# Mutating a minibinder against a bacterial dinitrogenase iron-molybdenum cofactor biosynthesis domain-containing protein

Target sequence: MKIAVPVKEKSLTSEVDDRFARAAFIAIYDIENETVEFLENEAIQAHGAGPKMVEALSKKGTNILIAKSVGQNAFTAINQTGIKVYLAKDGTAEENIKSVIEGTATELKEPRPSSH

Starting binder sequence: HRLSPRERLRRAIARAAEMLRMKILLHRNWARSGGGKATGKDRRSLARLARAIVRSHRRLVALLREGAQ

All structures described here, and all gains, losses and neutral effects, are computed rather than measured.

## L26→Q/S45→Y

The L26→Q/S45→Y mutant is predicted to bind far less avidly than the starting design, our current lead. In the lead, L26 on binder helix 1 rests against a hydrophobic patch formed by target M1, I31 and I101. S45, on helix 2, touches target M1 and hydrogen-bonds to target N63.

The mutant cannot be placed reliably on the target. Burying a polar glutamine may be costly, and tyrosine may be too large for the serine's site, but the two effects cannot be separated. Neither mutation is kept.

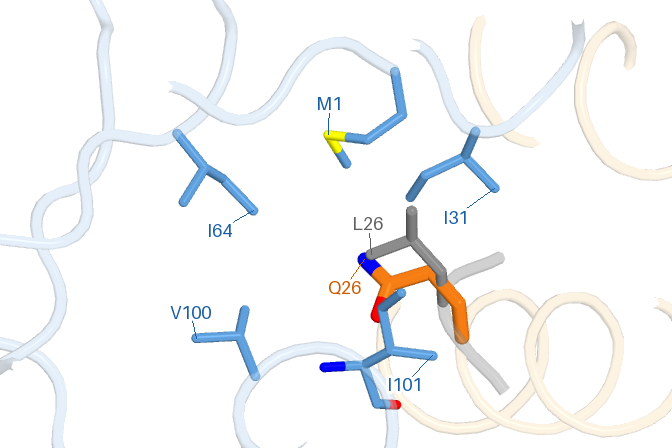
L26→Q beside target M1, I31, I64 and I101, with the old side chain in gray, the new one in orange and target residues in blue. Here and below, any dashes link polar atoms that lie close in one sampled model; the description keeps to bonds found in a majority of the models.

## L25→W

Our calculations indicate that L25→W strongly disfavors complex formation. Binder L25, on helix 1, lies against I101 in a target helix, and with tryptophan there no convincing bound arrangement emerges. Both side chains are hydrophobic, so the likely difficulty is the size and rigid shape of the indole ring. The starting design remains the lead.

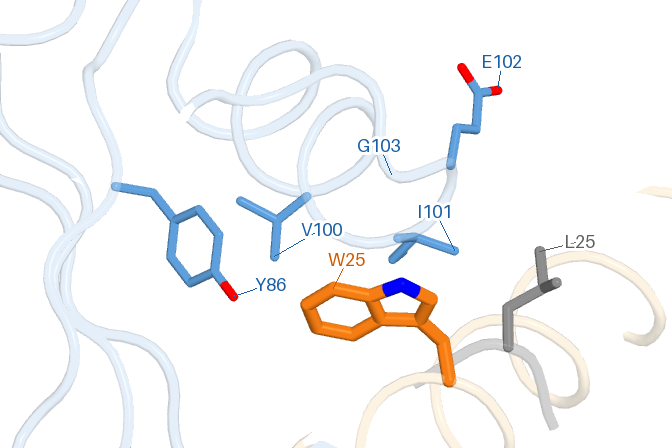
L25→W with target Y86, V100, I101, E102 and G103.

## S45→D

Set against the current lead, the S45→D variant shows superior predicted binding. Aspartate keeps the hydrogen bond to N63, in a target loop, while giving up serine's contact with target M1. A carboxylate may be a better acceptor for the asparagine amide, although the contacts alone do not establish this. The mutant becomes the current lead, and D45 is carried forward.

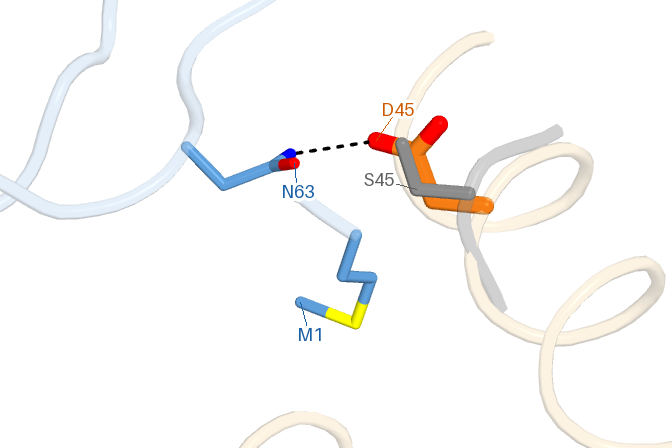
S45→D with target M1 and N63.

## N29→Q/K41→T

The N29→Q/K41→T mutant is expected to bind much as the current lead does. Binder N29, on helix 1, hydrogen-bonds to the backbone of target I101. The longer glutamine reaches target Y86 and the backbone of V100 instead, apparently an even exchange. On helix 2, K41 only grazes target G61 and N63, and threonine makes no lasting contact. The lead is unchanged.

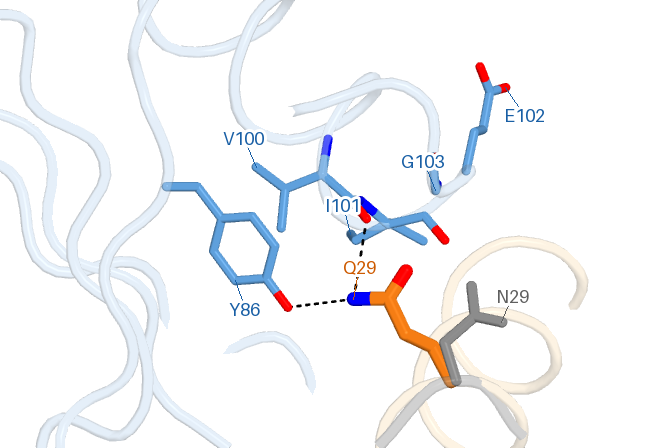
N29→Q near target Y86, V100 and I101.

## G34→N

Our calculations indicate that G34→N is essentially neutral toward complex formation. Binder G34, on helix 1, scarcely reaches target K84. Asparagine hydrogen-bonds to that lysine, and binder L25 picks up contact with target I101. An added hydrogen bond need not bring a net gain, perhaps because both partners must give up bonds to water to form it. Glycine stays.

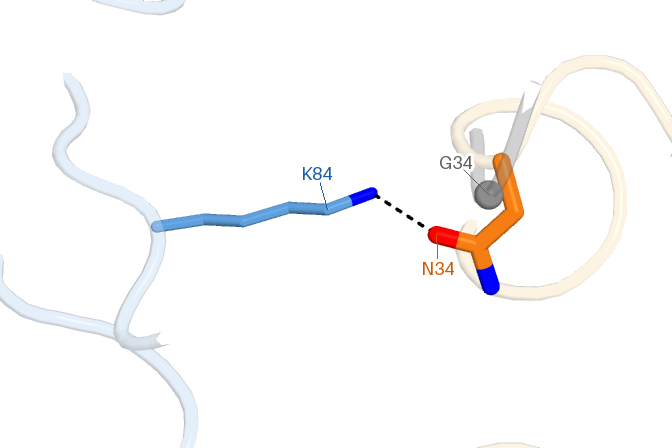
G34→N beside target K84.

## L49→K

Compared with the current lead, the L49→K variant has far inferior predicted binding. Binder L49, on helix 2, is among the nonpolar side chains gathered around target M1. The lysine mutant yields no dependable model of the complex. A reasonable inference is that it removes hydrophobic cover from the methionine and puts a charge where water cannot easily reach it. Leucine is retained.

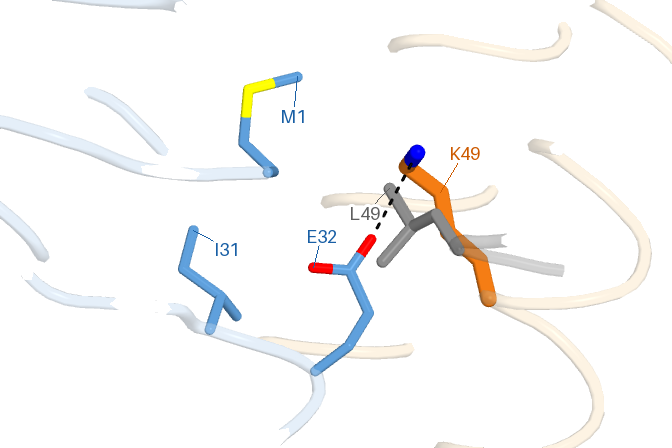
L49→K with target M1, I31 and E32.

## S33→L

The S33→L mutant is predicted to bind less avidly than the current lead. Binder S33, on helix 1, forms hydrogen bonds with target K84, including a backbone interaction. Leucine instead meets target I64 and V100, and the binder shifts on the surface.

In the new position, binder R32 gains backbone hydrogen bonds with target K84 and Y86. However, binder W30 leaves target I64 and K84, and binder D45 loses its bond to target N63. The new hydrophobic contact seems to cost more elsewhere than it provides locally, and the mutation is dropped.

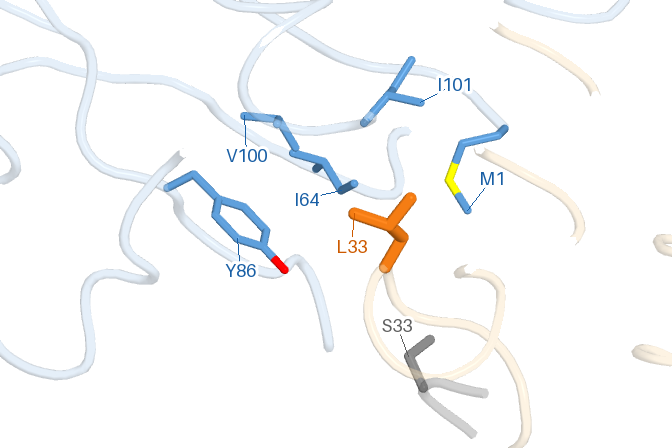
S33→L with target M1, I64, Y86 and V100, the old binder superimposed on the new pose.

## D45→N/A52→L

Our calculations indicate that D45→N/A52→L strongly disfavors complex formation. Both positions lie on binder helix 2, where D45 bonds to target N63 and A52 sits against target E32. No reliable complex is obtained for the mutant. Asparagine removes a charge with little change in size, while leucine adds bulk where there may be little room. Either could be responsible, and the lead stands.

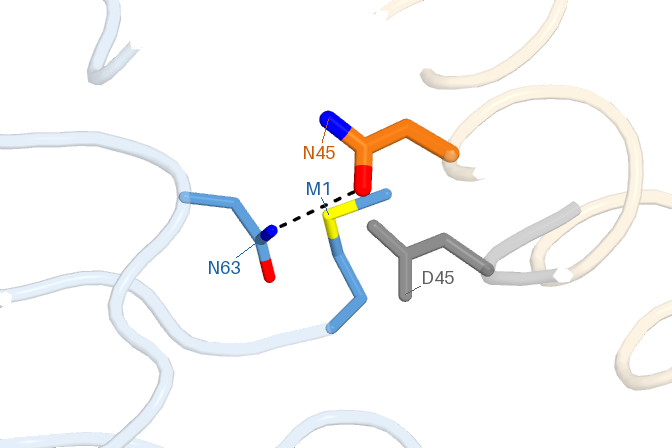
D45→N with target M1 and N63.

## L26→E/A52→G

Set against the current lead, the L26→E/A52→G variant is computed to be far inferior in binding. It has no well-defined position on the target, so we reason from the lead. Glutamate at binder position 26 would push a charge into the patch of target M1, I31 and I101. Glycine at 52 would remove the methyl group touching target E32 and could loosen helix 2. The shares of blame are unknown, and neither mutation is kept.

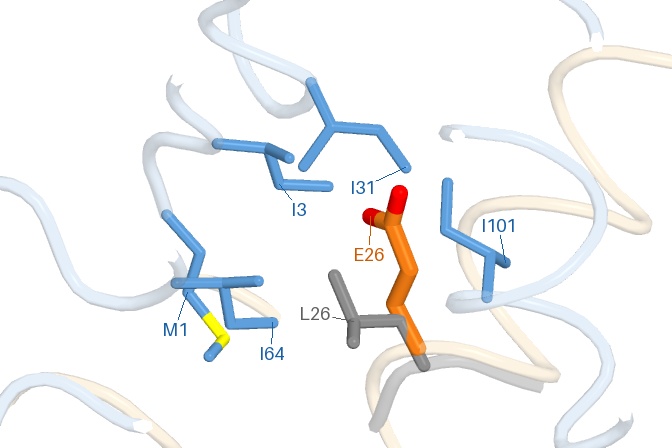
L26→E among target M1, I3, I31, I64 and I101, with the variant overlaid on the earlier design's pose.

## L26→F/R55→K

The L26→F/R55→K mutant is expected to bind less avidly than the current lead. Phenylalanine preserves leucine's contacts with target M1, I31 and I101 and extends to I64, while binder D45 comes to touch target M1. On helix 2, R55 merely brushes target E32 and N33, and lysine makes no stable contact.

These contacts do not explain the decline. The flat ring may fit less comfortably than leucine, though an effect of R55→K cannot be excluded. The lead is unchanged.

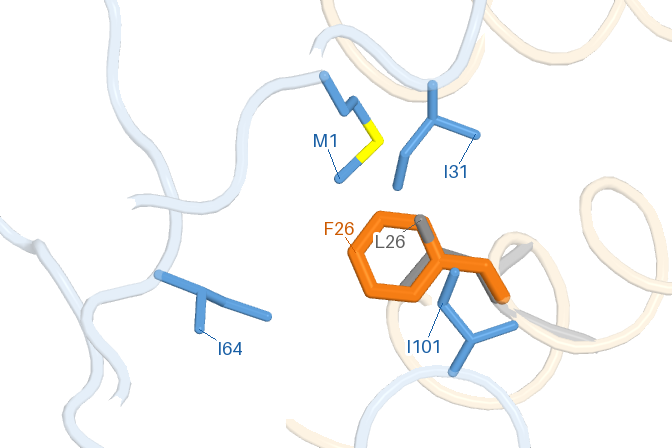
L26→F with target M1, I31, I64 and I101.

## M22→L/W30→F

Our calculations indicate that M22→L/W30→F favors complex formation. Both mutations are on binder helix 1. L22 rests on target I101, as methionine does. F30 keeps tryptophan's contacts with target M1, N63, I64 and K84 and adds a backbone hydrogen bond with K84.

Elsewhere, binder L25, S33 and L46 gain contact with target I101, K84 and M1, respectively, while binder K23 loses its close packing against target E34. The smaller ring may let the helices settle more snugly, but leucine could contribute too. Both mutations join D45 in the new lead.

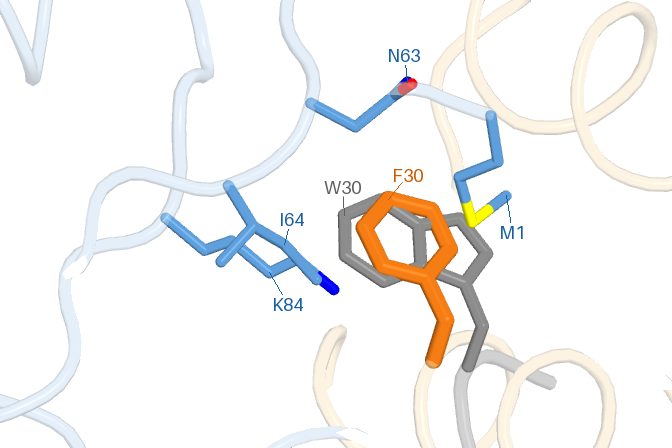
W30→F with target M1, N63, I64 and K84.

## L22→M/K23→E

Compared with the current lead, the L22→M/K23→E variant shows far inferior predicted binding. Binder residue 22 touches target I101 either way. Its neighbor K23 lies along target I31 and E32 and forms a salt bridge with E34. Glutamate gives up these contacts and brings a negative charge close to target E32.

Among other changes, binder M19 gains contact with target I31 and E32, binder L26 leaves I31, and binder E18 loses its salt bridge to target K98. Since earlier leads tolerate M22, charge reversal beside an acidic surface is the likelier cause. The lead keeps L22 and K23.

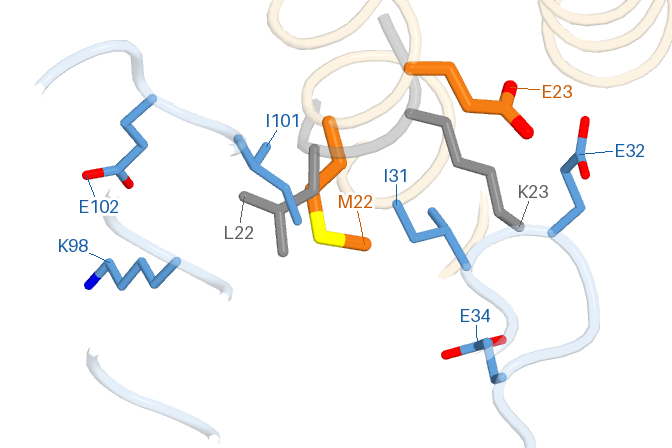
L22→M/K23→E with target I31, E32, E34, K98 and I101.

## L25→E/G34→V

The L25→E/G34→V mutant is predicted to bind about as well as the current lead. Like leucine, glutamate at binder position 25 lies against target I101 and E102, although its charge is now near that of E102. Its methylene groups may supply enough of the original packing. Valine at 34, like glycine, only skims target K84. Binder K23 regains packing against target E34, and binder F30 loses its backbone bond with target K84. Neither mutation is adopted.

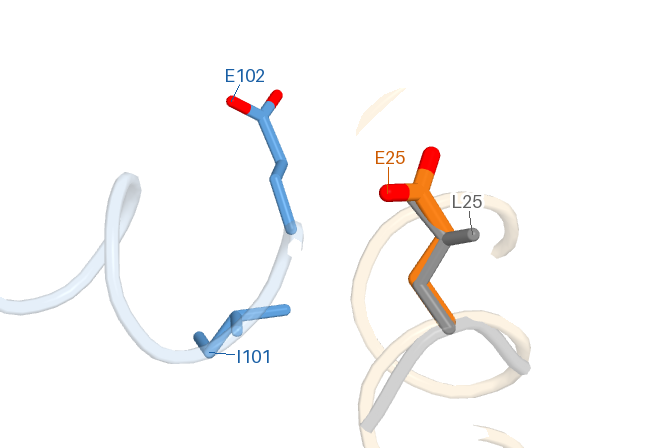
L25→E beside target I101 and E102.

## L25→R/A52→S

Our calculations indicate that L25→R/A52→S disfavors complex formation. Arginine still touches target I101, and it forms both a salt bridge with target E102 and a hydrogen bond to that residue's backbone. Serine, like alanine, sits against target E32, and binder D42 gains a salt bridge with target K84.

Against these gains, binder K23 loses its salt bridge to target E34, and binder F30 and S33 lose hydrogen bonds with K84. An attractive local charge pair can evidently accompany a poorer interface overall, though either mutation might drive the rearrangement. The lead stands.

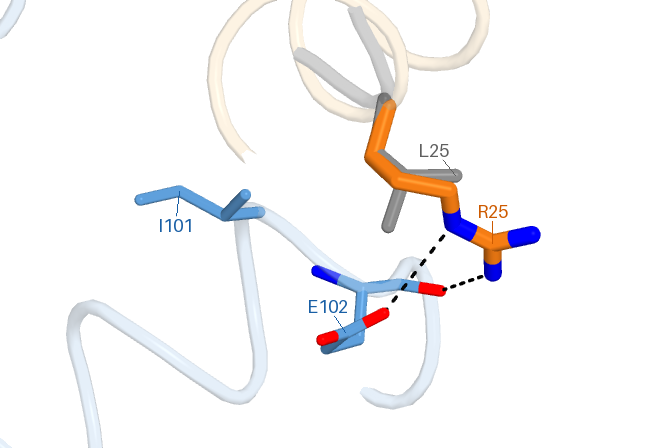
L25→R beside target I101 and E102.

## F30→Y/G34→Y

Set against the current lead, the F30→Y/G34→Y variant is practically indistinguishable in predicted binding. Binder Y30 stays against target M1, N63 and I64 and hydrogen-bonds to N63, but gives up phenylalanine's interactions with target K84. Binder Y34 now leans on that lysine, which glycine hardly reaches, while binder S33 loses its hydrogen bond to it. Gains and losses appear to cancel, and the lead is retained.

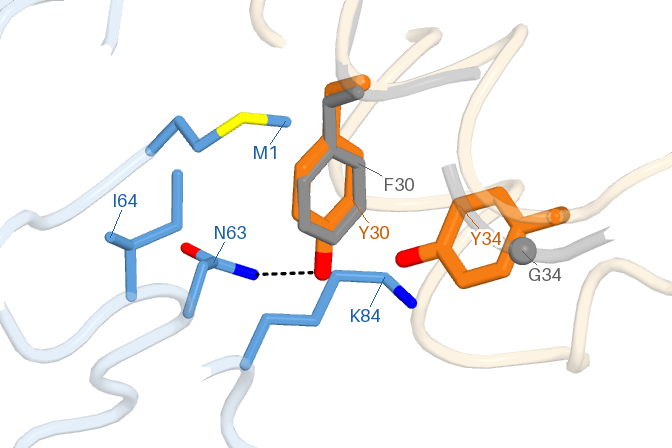
F30→Y/G34→Y with target M1, N63, I64 and K84.

## N29→L/L46→D

The N29→L/L46→D mutant is expected to bind far less avidly than the current lead. No trustworthy bound structure emerges. A leucine side chain cannot replace the hydrogen bond from binder N29 to the backbone of target I101. On helix 2, aspartate puts a charge where L46 covers target M1. Each is a plausible chemical mismatch, but neither is tested alone. Both are discarded.

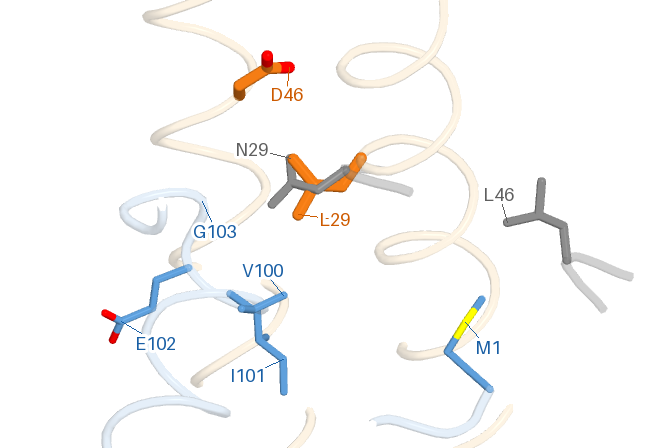
N29→L/L46→D with target M1, V100, I101, E102 and G103.

## R48→Y

Our calculations indicate that R48→Y strongly disfavors complex formation. Binder R48, on helix 2, lies against target E32 and forms a salt bridge with it, whereas tyrosine makes only glancing contact. Around target K84, binder D42 gains a salt bridge while binder F30 and S33 lose hydrogen bonds. Those same bonds disappear in F30→Y/G34→Y without a net penalty, which points to the lost charge pair with E32 as the main cause. Arginine stays.

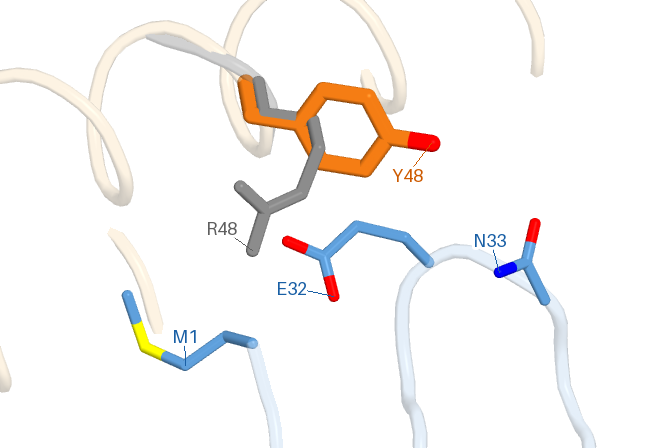
R48→Y with target M1, E32 and N33.

## The resulting design: M22→L/W30→F/S45→D

The best design overall carries M22→L/W30→F/S45→D. It is predicted to bind far better than the starting design, and its interface is modelled with confidence.

Final binder sequence: HRLSPRERLRRAIARAAEMLRLKILLHRNFARSGGGKATGKDRRDLARLARAIVRSHRRLVALLREGAQ

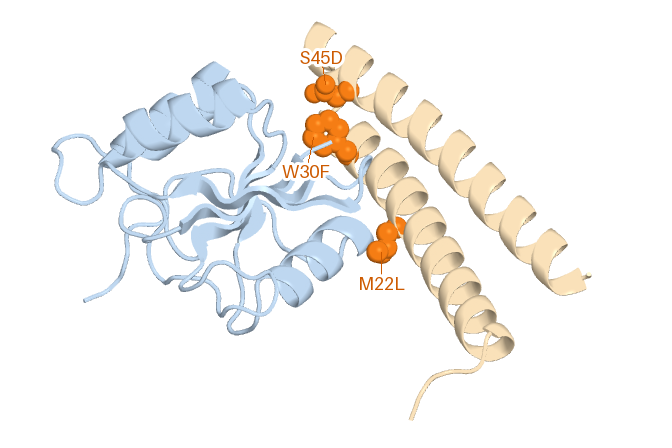
The whole final complex, with the target in pale blue, the binder in pale orange and the side chains changed by M22→L/W30→F/S45→D as orange spheres.

## What this target wants from a binder

The predictions favor a hydrophobic center of moderately sized side chains. Binder L26 meets target M1, I31 and I101, binder L46 and L49 cover M1, and binder L22 and L25 rest on I101. An aromatic ring at binder position 30 spans target M1, N63, I64 and K84, with phenylalanine favored over tryptophan when introduced together with L22.

Around this center, they favor complementary polar groups. Positive side chains at binder positions 23 and 48 pair with target E34 and E32, while binder E18 and R21 pair with target K98 and E102. Hydrogen bonds come from an aspartate at binder position 45 to target N63, a small serine at 33 to target K84, and an amide at 29 to the target backbone near I101. Binder position 34 appears permissive.

The predictions argue against charged or polar replacements for the binder's leucines at 26, 46 and 49, although only position 49 is tested alone. They also disfavor tryptophan at 25, leucine at 33 and the loss of positive charge opposite the target's E32 and E34. Extra contacts are no guarantee of better predicted binding, especially when they displace existing ones.